Minibinder variants against carboxymuconolactone decarboxylase

The target is carboxymuconolactone decarboxylase from Pseudomonadota.

Target sequence: MSSETKLPESRRLPLRQPPYDEATRKTIENTAFKGLSPLNLRLSMAHHPLLASRFQSIAHAVLFEAQVPLRPKEIAIMRTTARAGGEYPWGMHVAIYGARCDLTPGMCDQIATAPDADALTGDGWTDEDRLMIRMADELHANADVTDATWAALNAQFPQTQVVELVFACAVYRMASYYTNTTAVPLEIGQAHFPEGHRRG

Starting binder sequence: SDEEFVKAIVKVYKEIGGNSEKNFELLVKKLEEKLGVKLPLLDRFIIARIGNDLEDGNEDFEDLLDILKPEGVDKILSLYPV

The predicted pose of the binder on its target:
Amino acid sequence: MSSETKLPESRRLPLRQPPYDEATRKTIENTAFKGLSPLNLRLSMAHHPLLASRFQSIAHAVLFEAQVPLRPKEIAIMRTTARAGGEYPWGMHVAIYGARCDLTPGMCDQIATAPDADALTGDGWTDEDRLMIRMADELHANADVTDATWAALNAQFPQTQVVELVFACAVYRMASYYTNTTAVPLEIGQAHFPEGHRRG
Amino acid sequence: SDEEFVKAIVKVYKEIGGNSEKNFELLVKKLEEKLGVKLPLLDRFIIARIGNDLEDGNEDFEDLLDILKPEGVDKILSLYPV
Repeated sequence: MSSETKLPESRRLPLRQPPYDEATRKTIENTAFKGLSPLNLRLSMAHHPLLASRFQSIAHAVLFEAQVPLRPKEIAIMRTTARAGGEYPWGMHVAIYGARCDLTPGMCDQIATAPDADALTGDGWTDEDRLMIRMADELHANADVTDATWAALNAQFPQTQVVELVFACAVYRMASYYTNTTAVPLEIGQAHFPEGHRRG
Repeated sequence: SDEEFVKAIVKVYKEIGGNSEKNFELLVKKLEEKLGVKLPLLDRFIIARIGNDLEDGNEDFEDLLDILKPEGVDKILSLYPV
């Protein structure tokens, strides 16, 4: 039996409802926390259990098996999702990782709203942070980075971590496509885009 | 504080008669009323984990407090990636 709480409605792809077949159950299973409803994202992706399983695997690899430090990775994810208009993944990552990356709510808002890396204000920003913004913006605009950005990435990070950063942007671009296209309802307790966030 | 948060969870858990799995949303609702705040998503994960420990009979305050330490939070997040 799943949670007694009524599941939110999507304006597009409805969340999978109980009862669940075994394949679906495996993709939504929360073995860690009895009583916590499965995430809306998992109930949405459960329309296709195979792809849900593979997405969970690559997301796990990027988030918990990668060696790149948390802060640069999360700035890249937050900027990628902001530029894609992916409020679901952006707001989830702000709510879960923002403070743990030493990013204030105002800094997370700037990641969503600044026109470019040079527009970040305040004492807490580093050259590495600005490089993450630049990488995400170039990938958004061109699905590529400039030679200068490529050189800066390899000067700052070991080659395997540069690969991890590229994958992090790609995975969370995919999450933005999925959650926007299928209209996955936002999670209770996630952050929301500030007024003025940068889409496009 | 972390100590006050754990104490509030334990107190409300007992007040609602336990059963954190069935009563999770009630536990959260009562906590929000008691604390005067809306609880963000990470806190909901933490409440669920502490509730499960309480339901399993672990009422040791220091063990429950350890869940809120950075290592405990990391473990929670790695088990249910988003």

All structures and effects on binding described here are computed estimates, and none has been measured.

1. Replacing binder glutamate 21 with proline, in helix 2, is predicted to be tolerated. Glu21 rests against target Lys34 and Gly35, whereas proline only grazes them and Met1. Binder Asn52 gains a hydrogen bond to the backbone of target Ala32. The glutamate's contacts seem dispensable, and the starting design remains the current lead.

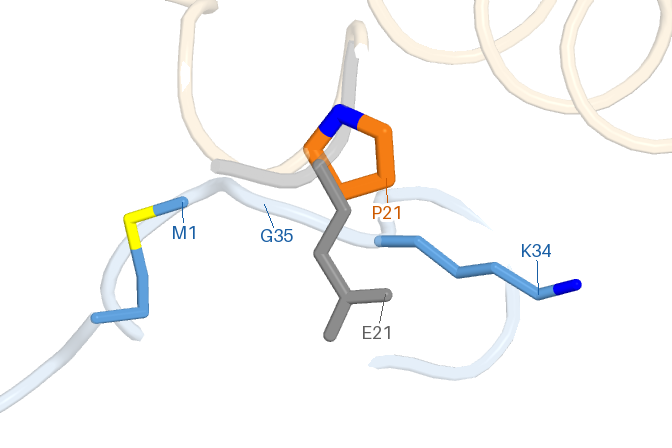
Glutamate 21 to proline, with the old side chain in gray, the new one in orange and target Met1, Lys34 and Gly35 in blue. In every panel, a dashed line is a polar contact in that particular model; the text counts only contacts that most of the models share.

2. Changing binder leucine 77 to glutamate, in helix 5, is predicted to be damaging. Leucine lies against target Phe64, Ile96 and Tyr97. Glutamate keeps these neighbors and adds a salt bridge to target Arg100, but the cost of placing a charge among hydrophobic side chains probably outweighs that gain. Leu77 stays.

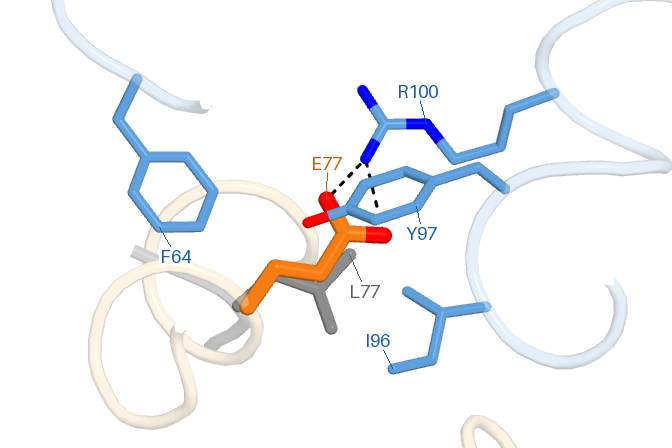
Leucine 77 to glutamate, with target Phe64, Ile96, Tyr97 and Arg100.

3. In binder helix 3, alanine 48 to leucine is predicted to be damaging. Both side chains meet target Phe33 and Leu36, but in the mutant, binder Phe24 loses contact with target Gly35 and Leu36. The larger residue may wedge apart surfaces that alanine lets sit close together, and it is not kept.

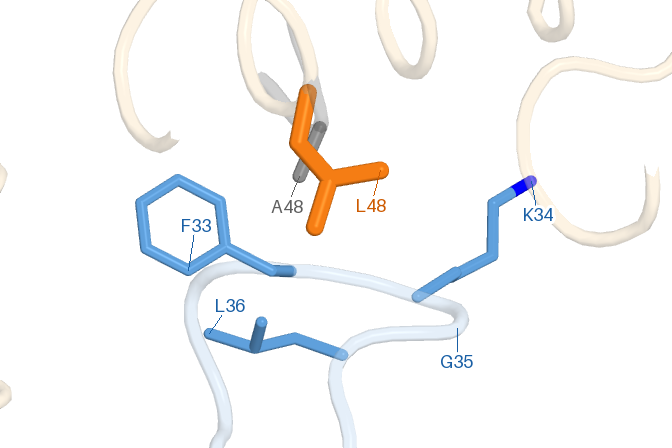
Alanine 48 to leucine, with target Phe33, Lys34, Gly35 and Leu36.

4. The replacement of serine 20 with methionine, in binder helix 2, is predicted to be advantageous. Serine has no lasting contact with the target, while methionine reaches target Lys34, plausibly lying along the hydrocarbon part of its side chain. Binder Glu21 gives up its contacts with target Lys34 and Gly35. This mutant becomes the current lead.

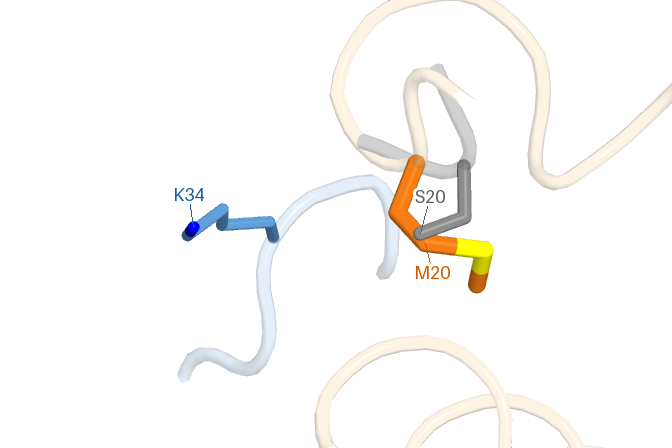
Serine 20 to methionine, with target Lys34.

5. Binder asparagine 52 to tryptophan, in helix 3, is predicted to be severely damaging. Asparagine sits against target Phe33 and Lys34 and hydrogen-bonds to the Lys34 backbone. Tryptophan keeps that bond but trades Phe33 for Gly35. Meanwhile, binder Met20 loses target Lys34, and binder Phe24 loses target Gly35. The bulky ring probably crowds its neighbors off this target loop, and Asn52 is retained.

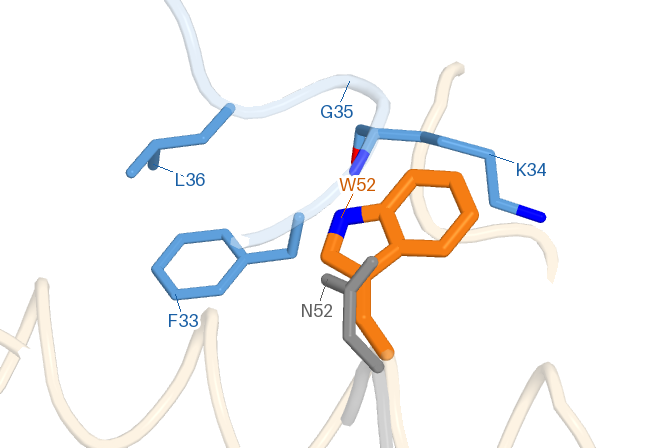
Asparagine 52 to tryptophan, with target Phe33, Lys34, Gly35 and Leu36.

6. In the binder's C-terminal loop, tyrosine 80 to leucine is predicted to be tolerated. Leucine still touches target Thr31, Phe33 and Leu36, but lacks tyrosine's contact with Leu39 and its hydrogen bond to the Thr31 backbone. Binder Pro81 also leaves target Ala59 and His60. The remaining contacts appear sufficient, though the current lead is unchanged.

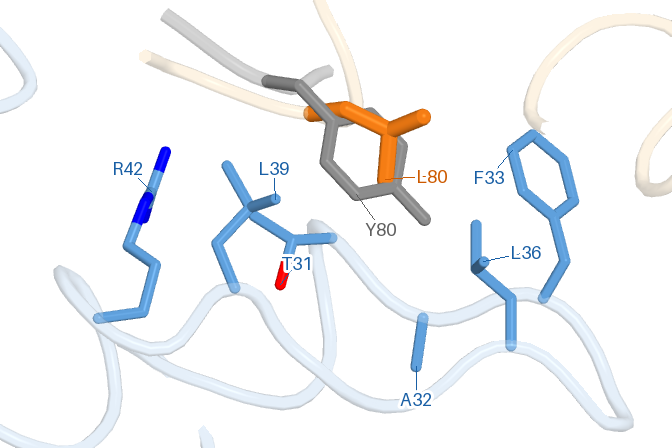
Tyrosine 80 to leucine, with target Thr31, Phe33, Leu36 and Leu39.

7. The mutant taking binder proline 81 to arginine, in the same loop, is predicted to be tolerated. Proline's contacts with target Gln56, Ala59 and His60 give way to a hydrogen bond from the binder backbone to target Arg42, which also brings like charges close. Binder Tyr80 shifts from target Thr31 to Asn30, and binder Phe45 and Leu79 lose target Leu39 and Phe33, respectively. Gains and losses may roughly cancel, and Pro81 stays.

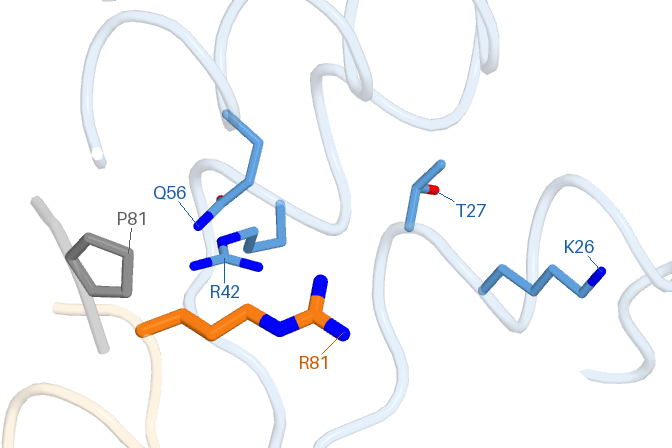
Proline 81 to arginine, with the old binder overlaid on the new pose and target Lys26, Thr27, Arg42 and Gln56 drawn.

8. Changing binder tyrosine 80 to phenylalanine is predicted to be tolerated. The ring keeps its contacts with target Thr31, Phe33, Leu36 and Leu39, while the hydrogen bond to Thr31 disappears and binder Ile76 loses target Phe33. As with leucine, this suggests that the bond contributes little. The current lead keeps Tyr80.

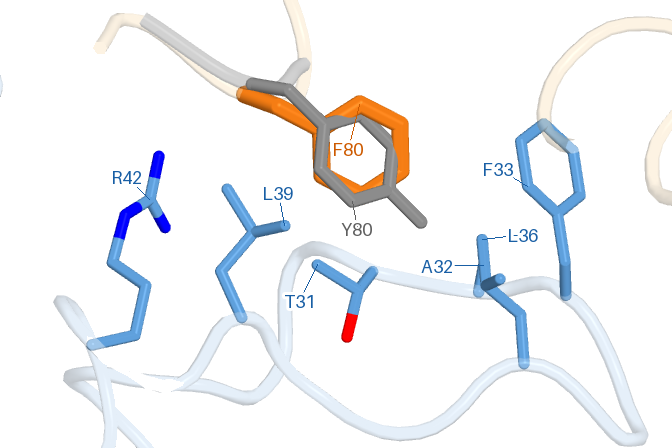
Tyrosine 80 to phenylalanine, with target Thr31, Phe33, Leu36 and Leu39.

9. Leucine 79 to isoleucine, in binder helix 5, is predicted to be neutral. Leucine touches target Phe33, and its backbone hydrogen-bonds to target Arg42. Isoleucine meets target Ala32 instead. Binder Pro81 leaves target Ala59 and His60 to touch Arg42 and take over the hydrogen bond, which may compensate. The replacement is not carried forward.

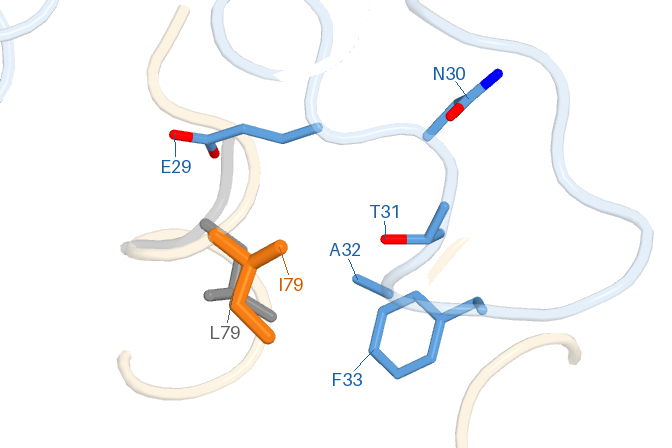
Leucine 79 to isoleucine, with target Glu29 through Phe33.

10. Binder methionine 20 to leucine is predicted to be tolerated. Either residue leans on target Lys34, so the position appears to favor a nonpolar side chain with enough reach, with no special need for sulfur. Met20 remains in the current lead.

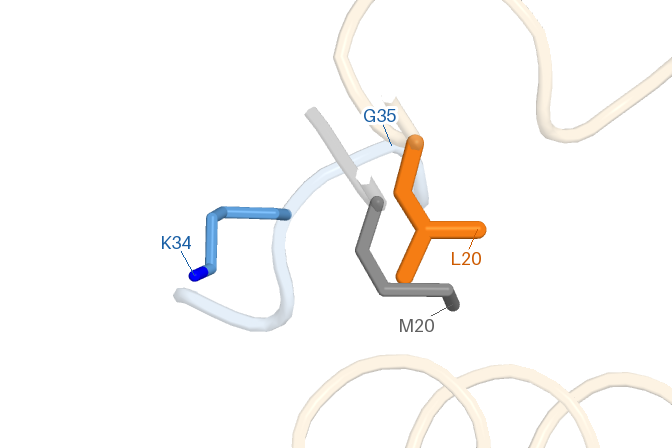
Methionine 20 to leucine, with target Lys34 and Gly35.

11. In the loop before binder helix 3, proline 40 to asparagine is predicted to be advantageous. Proline only brushes target Gly189, whereas asparagine hydrogen-bonds to the backbone of target Ala95. Binder Leu42 gains target Ile96, although binder Phe45 and Tyr80 lose target Leu39 and Thr31, respectively. A hydrogen bond donor and a freer backbone, both of which proline lacks, may help the loop settle against the target. This mutant is now the current lead.

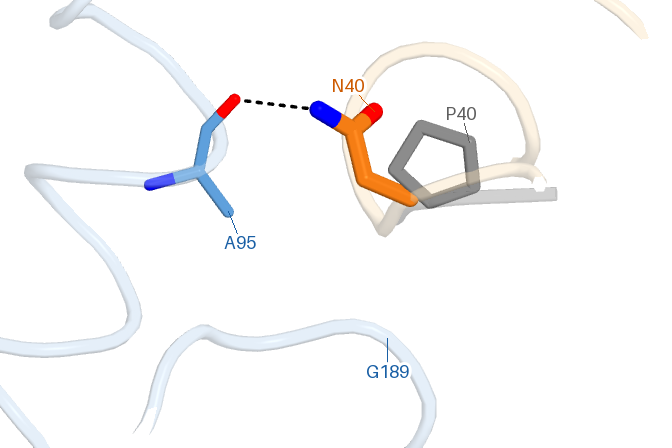
Proline 40 to asparagine, with target Ala95 and Gly189.

12. Shortening binder glutamate 55 to aspartate, in helix 3, is predicted to be tolerated. The salt bridge to target Lys34 is lost, and aspartate finds no stable partner. Binder Met20 and Leu42 also lose target Lys34 and Ile96, respectively, while binder Tyr80 regains target Thr31. The contacts do not explain why these losses cost so little. Glu55 stays.

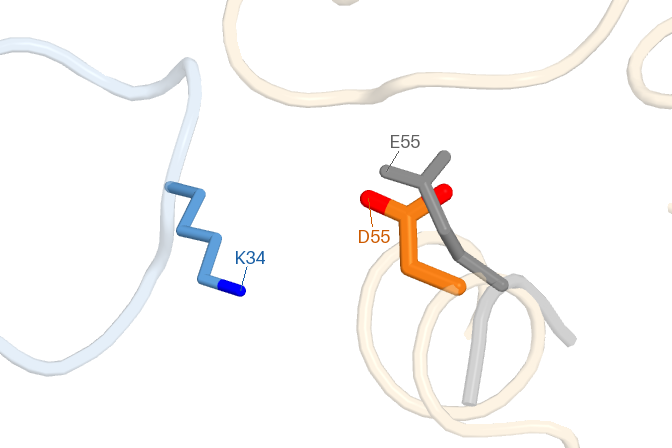
Glutamate 55 to aspartate, with target Lys34.

13. For serine 78 to glutamine, in binder helix 5, the predicted effect is neutral. Both residues touch target Phe64, and binder Tyr80 picks up target Thr31. The longer polar side chain finds no new partner, and the current lead stands.

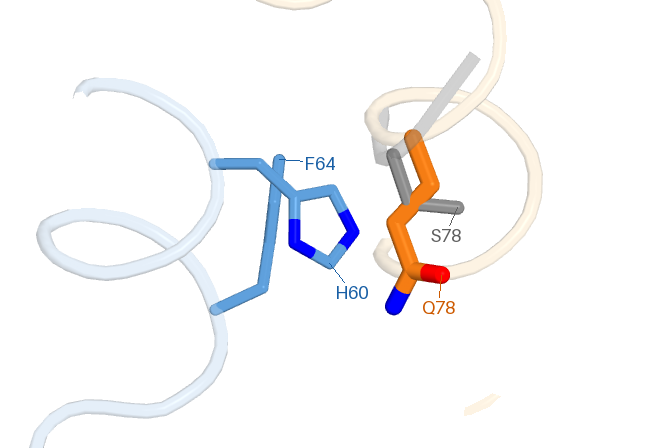
Serine 78 to glutamine, with target His60 and Phe64.

14. Changing binder leucine 77 to phenylalanine is predicted to be advantageous. Of leucine's target partners Phe64, Ile96 and Tyr97, the ring keeps only Ile96. Elsewhere, binder Leu41 gains target Glu187 and Gln190, and binder Phe45 moves from target Ile96 to Leu39. Binder Asn40 loses its bond to target Ala95, and binder Leu79 loses target Phe33. The benefit may come from a resettling of the wider interface, since the local contacts do not account for it. The mutant takes over as the current lead.

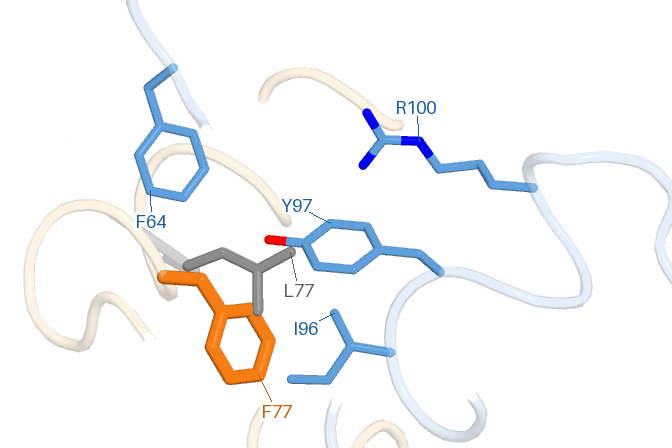
Leucine 77 to phenylalanine, with target Phe64, Ile96, Tyr97 and Arg100.

15. Binder leucine 79 to phenylalanine is predicted to be tolerated. In the current lead, leucine rests on target Asn30, while the ring merely skims target Glu29 and Arg42. Together with the isoleucine mutant, this suggests that the side chain here plays a minor part. Leu79 is kept.

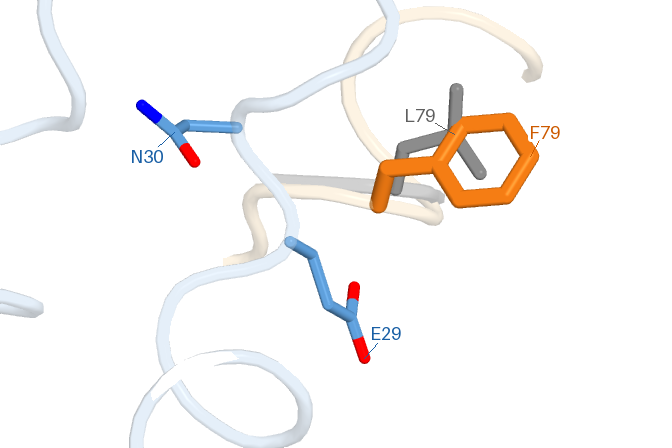
Leucine 79 to phenylalanine, with target Glu29 and Asn30.

16. The mutant taking binder phenylalanine 77 to tyrosine is predicted to be damaging. Tyrosine touches target Phe64, Met92 and Tyr97 as well as Ile96, and binder Phe45 regains Ile96. However, binder Pro70 loses target Arg100, and binder Pro81 loses its backbone bond to target Arg42. As with glutamate, a polar group probably suits this hydrophobic patch poorly, despite the broader contact. Phe77 stays.

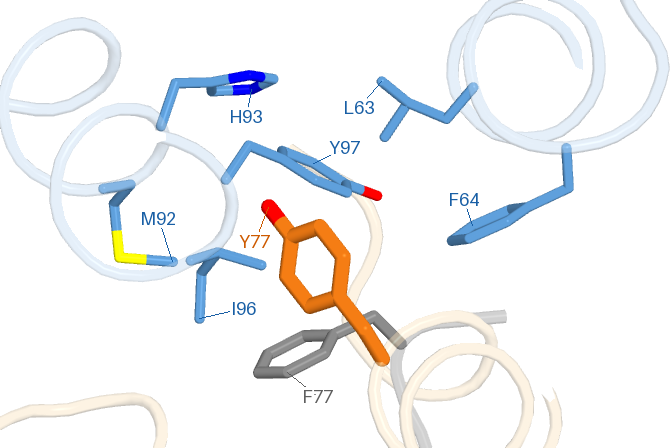
Phenylalanine 77 to tyrosine, with target Phe64, Met92, Ile96 and Tyr97.

17. Binder proline 81 to alanine is predicted to be tolerated. Proline lies against target Ala59 and His60, and its backbone hydrogen-bonds to target Arg42. Alanine makes only glancing contact with target Arg42 and Gln56. As the arginine mutant also suggests, proline seems inessential here, but the current lead is unchanged.

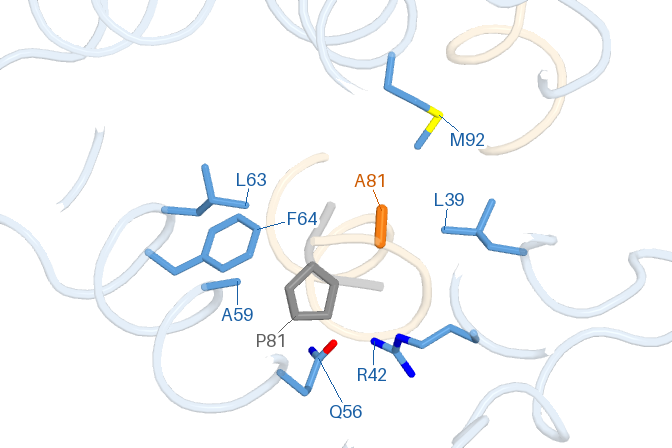
Proline 81 to alanine, with target residues including Arg42, Gln56 and Ala59.

The best design overall combines serine 20 to methionine, proline 40 to asparagine and leucine 77 to phenylalanine. Together these are predicted to be strongly advantageous over the start, and the interface is modelled with confidence.

Final binder sequence: SDEEFVKAIVKVYKEIGGNMEKNFELLVKKLEEKLGVKLNLLDRFIIARIGNDLEDGNEDFEDLLDILKPEGVDKIFSLYPV

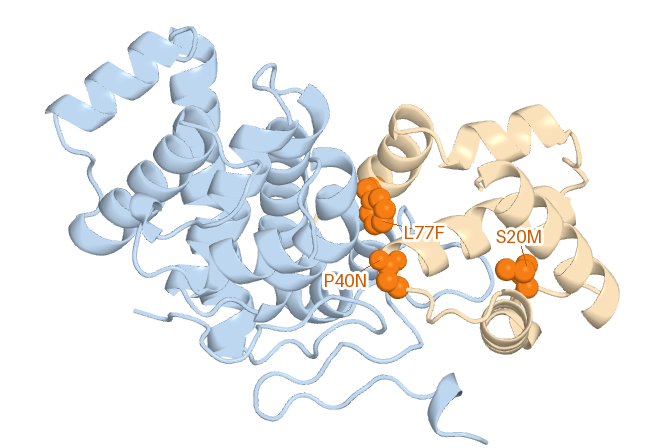
The final complex, with the target in pale blue, the binder in pale orange and the side chains that differ from the start as orange spheres.

The predictions favor a binder that fits closely around the target loop from Phe33 to Leu36. Binder Phe24, Phe45, Ala48, Arg49 and Asn52 line this loop, with a small residue preferred at 48 and a compact one such as asparagine at 52. Methionine or leucine at binder position 20 reaches target Lys34. Binder Glu55 and Asp56 form salt bridges with that lysine, though the one from Glu55 appears optional.

Around target Ile96, the modelled interface relies on nonpolar side chains: binder Leu41, Leu42 and Phe77, the best residue tried at its position. Asparagine is favored over proline at binder position 40, although its hydrogen bond does not persist in the final design. Binder positions 21 and 78 through 81 accept the replacements tried without clear gain. The predictions argue against added bulk at binder positions 48 and 52, and against a charge or hydroxyl at 77, even when it brings new contacts.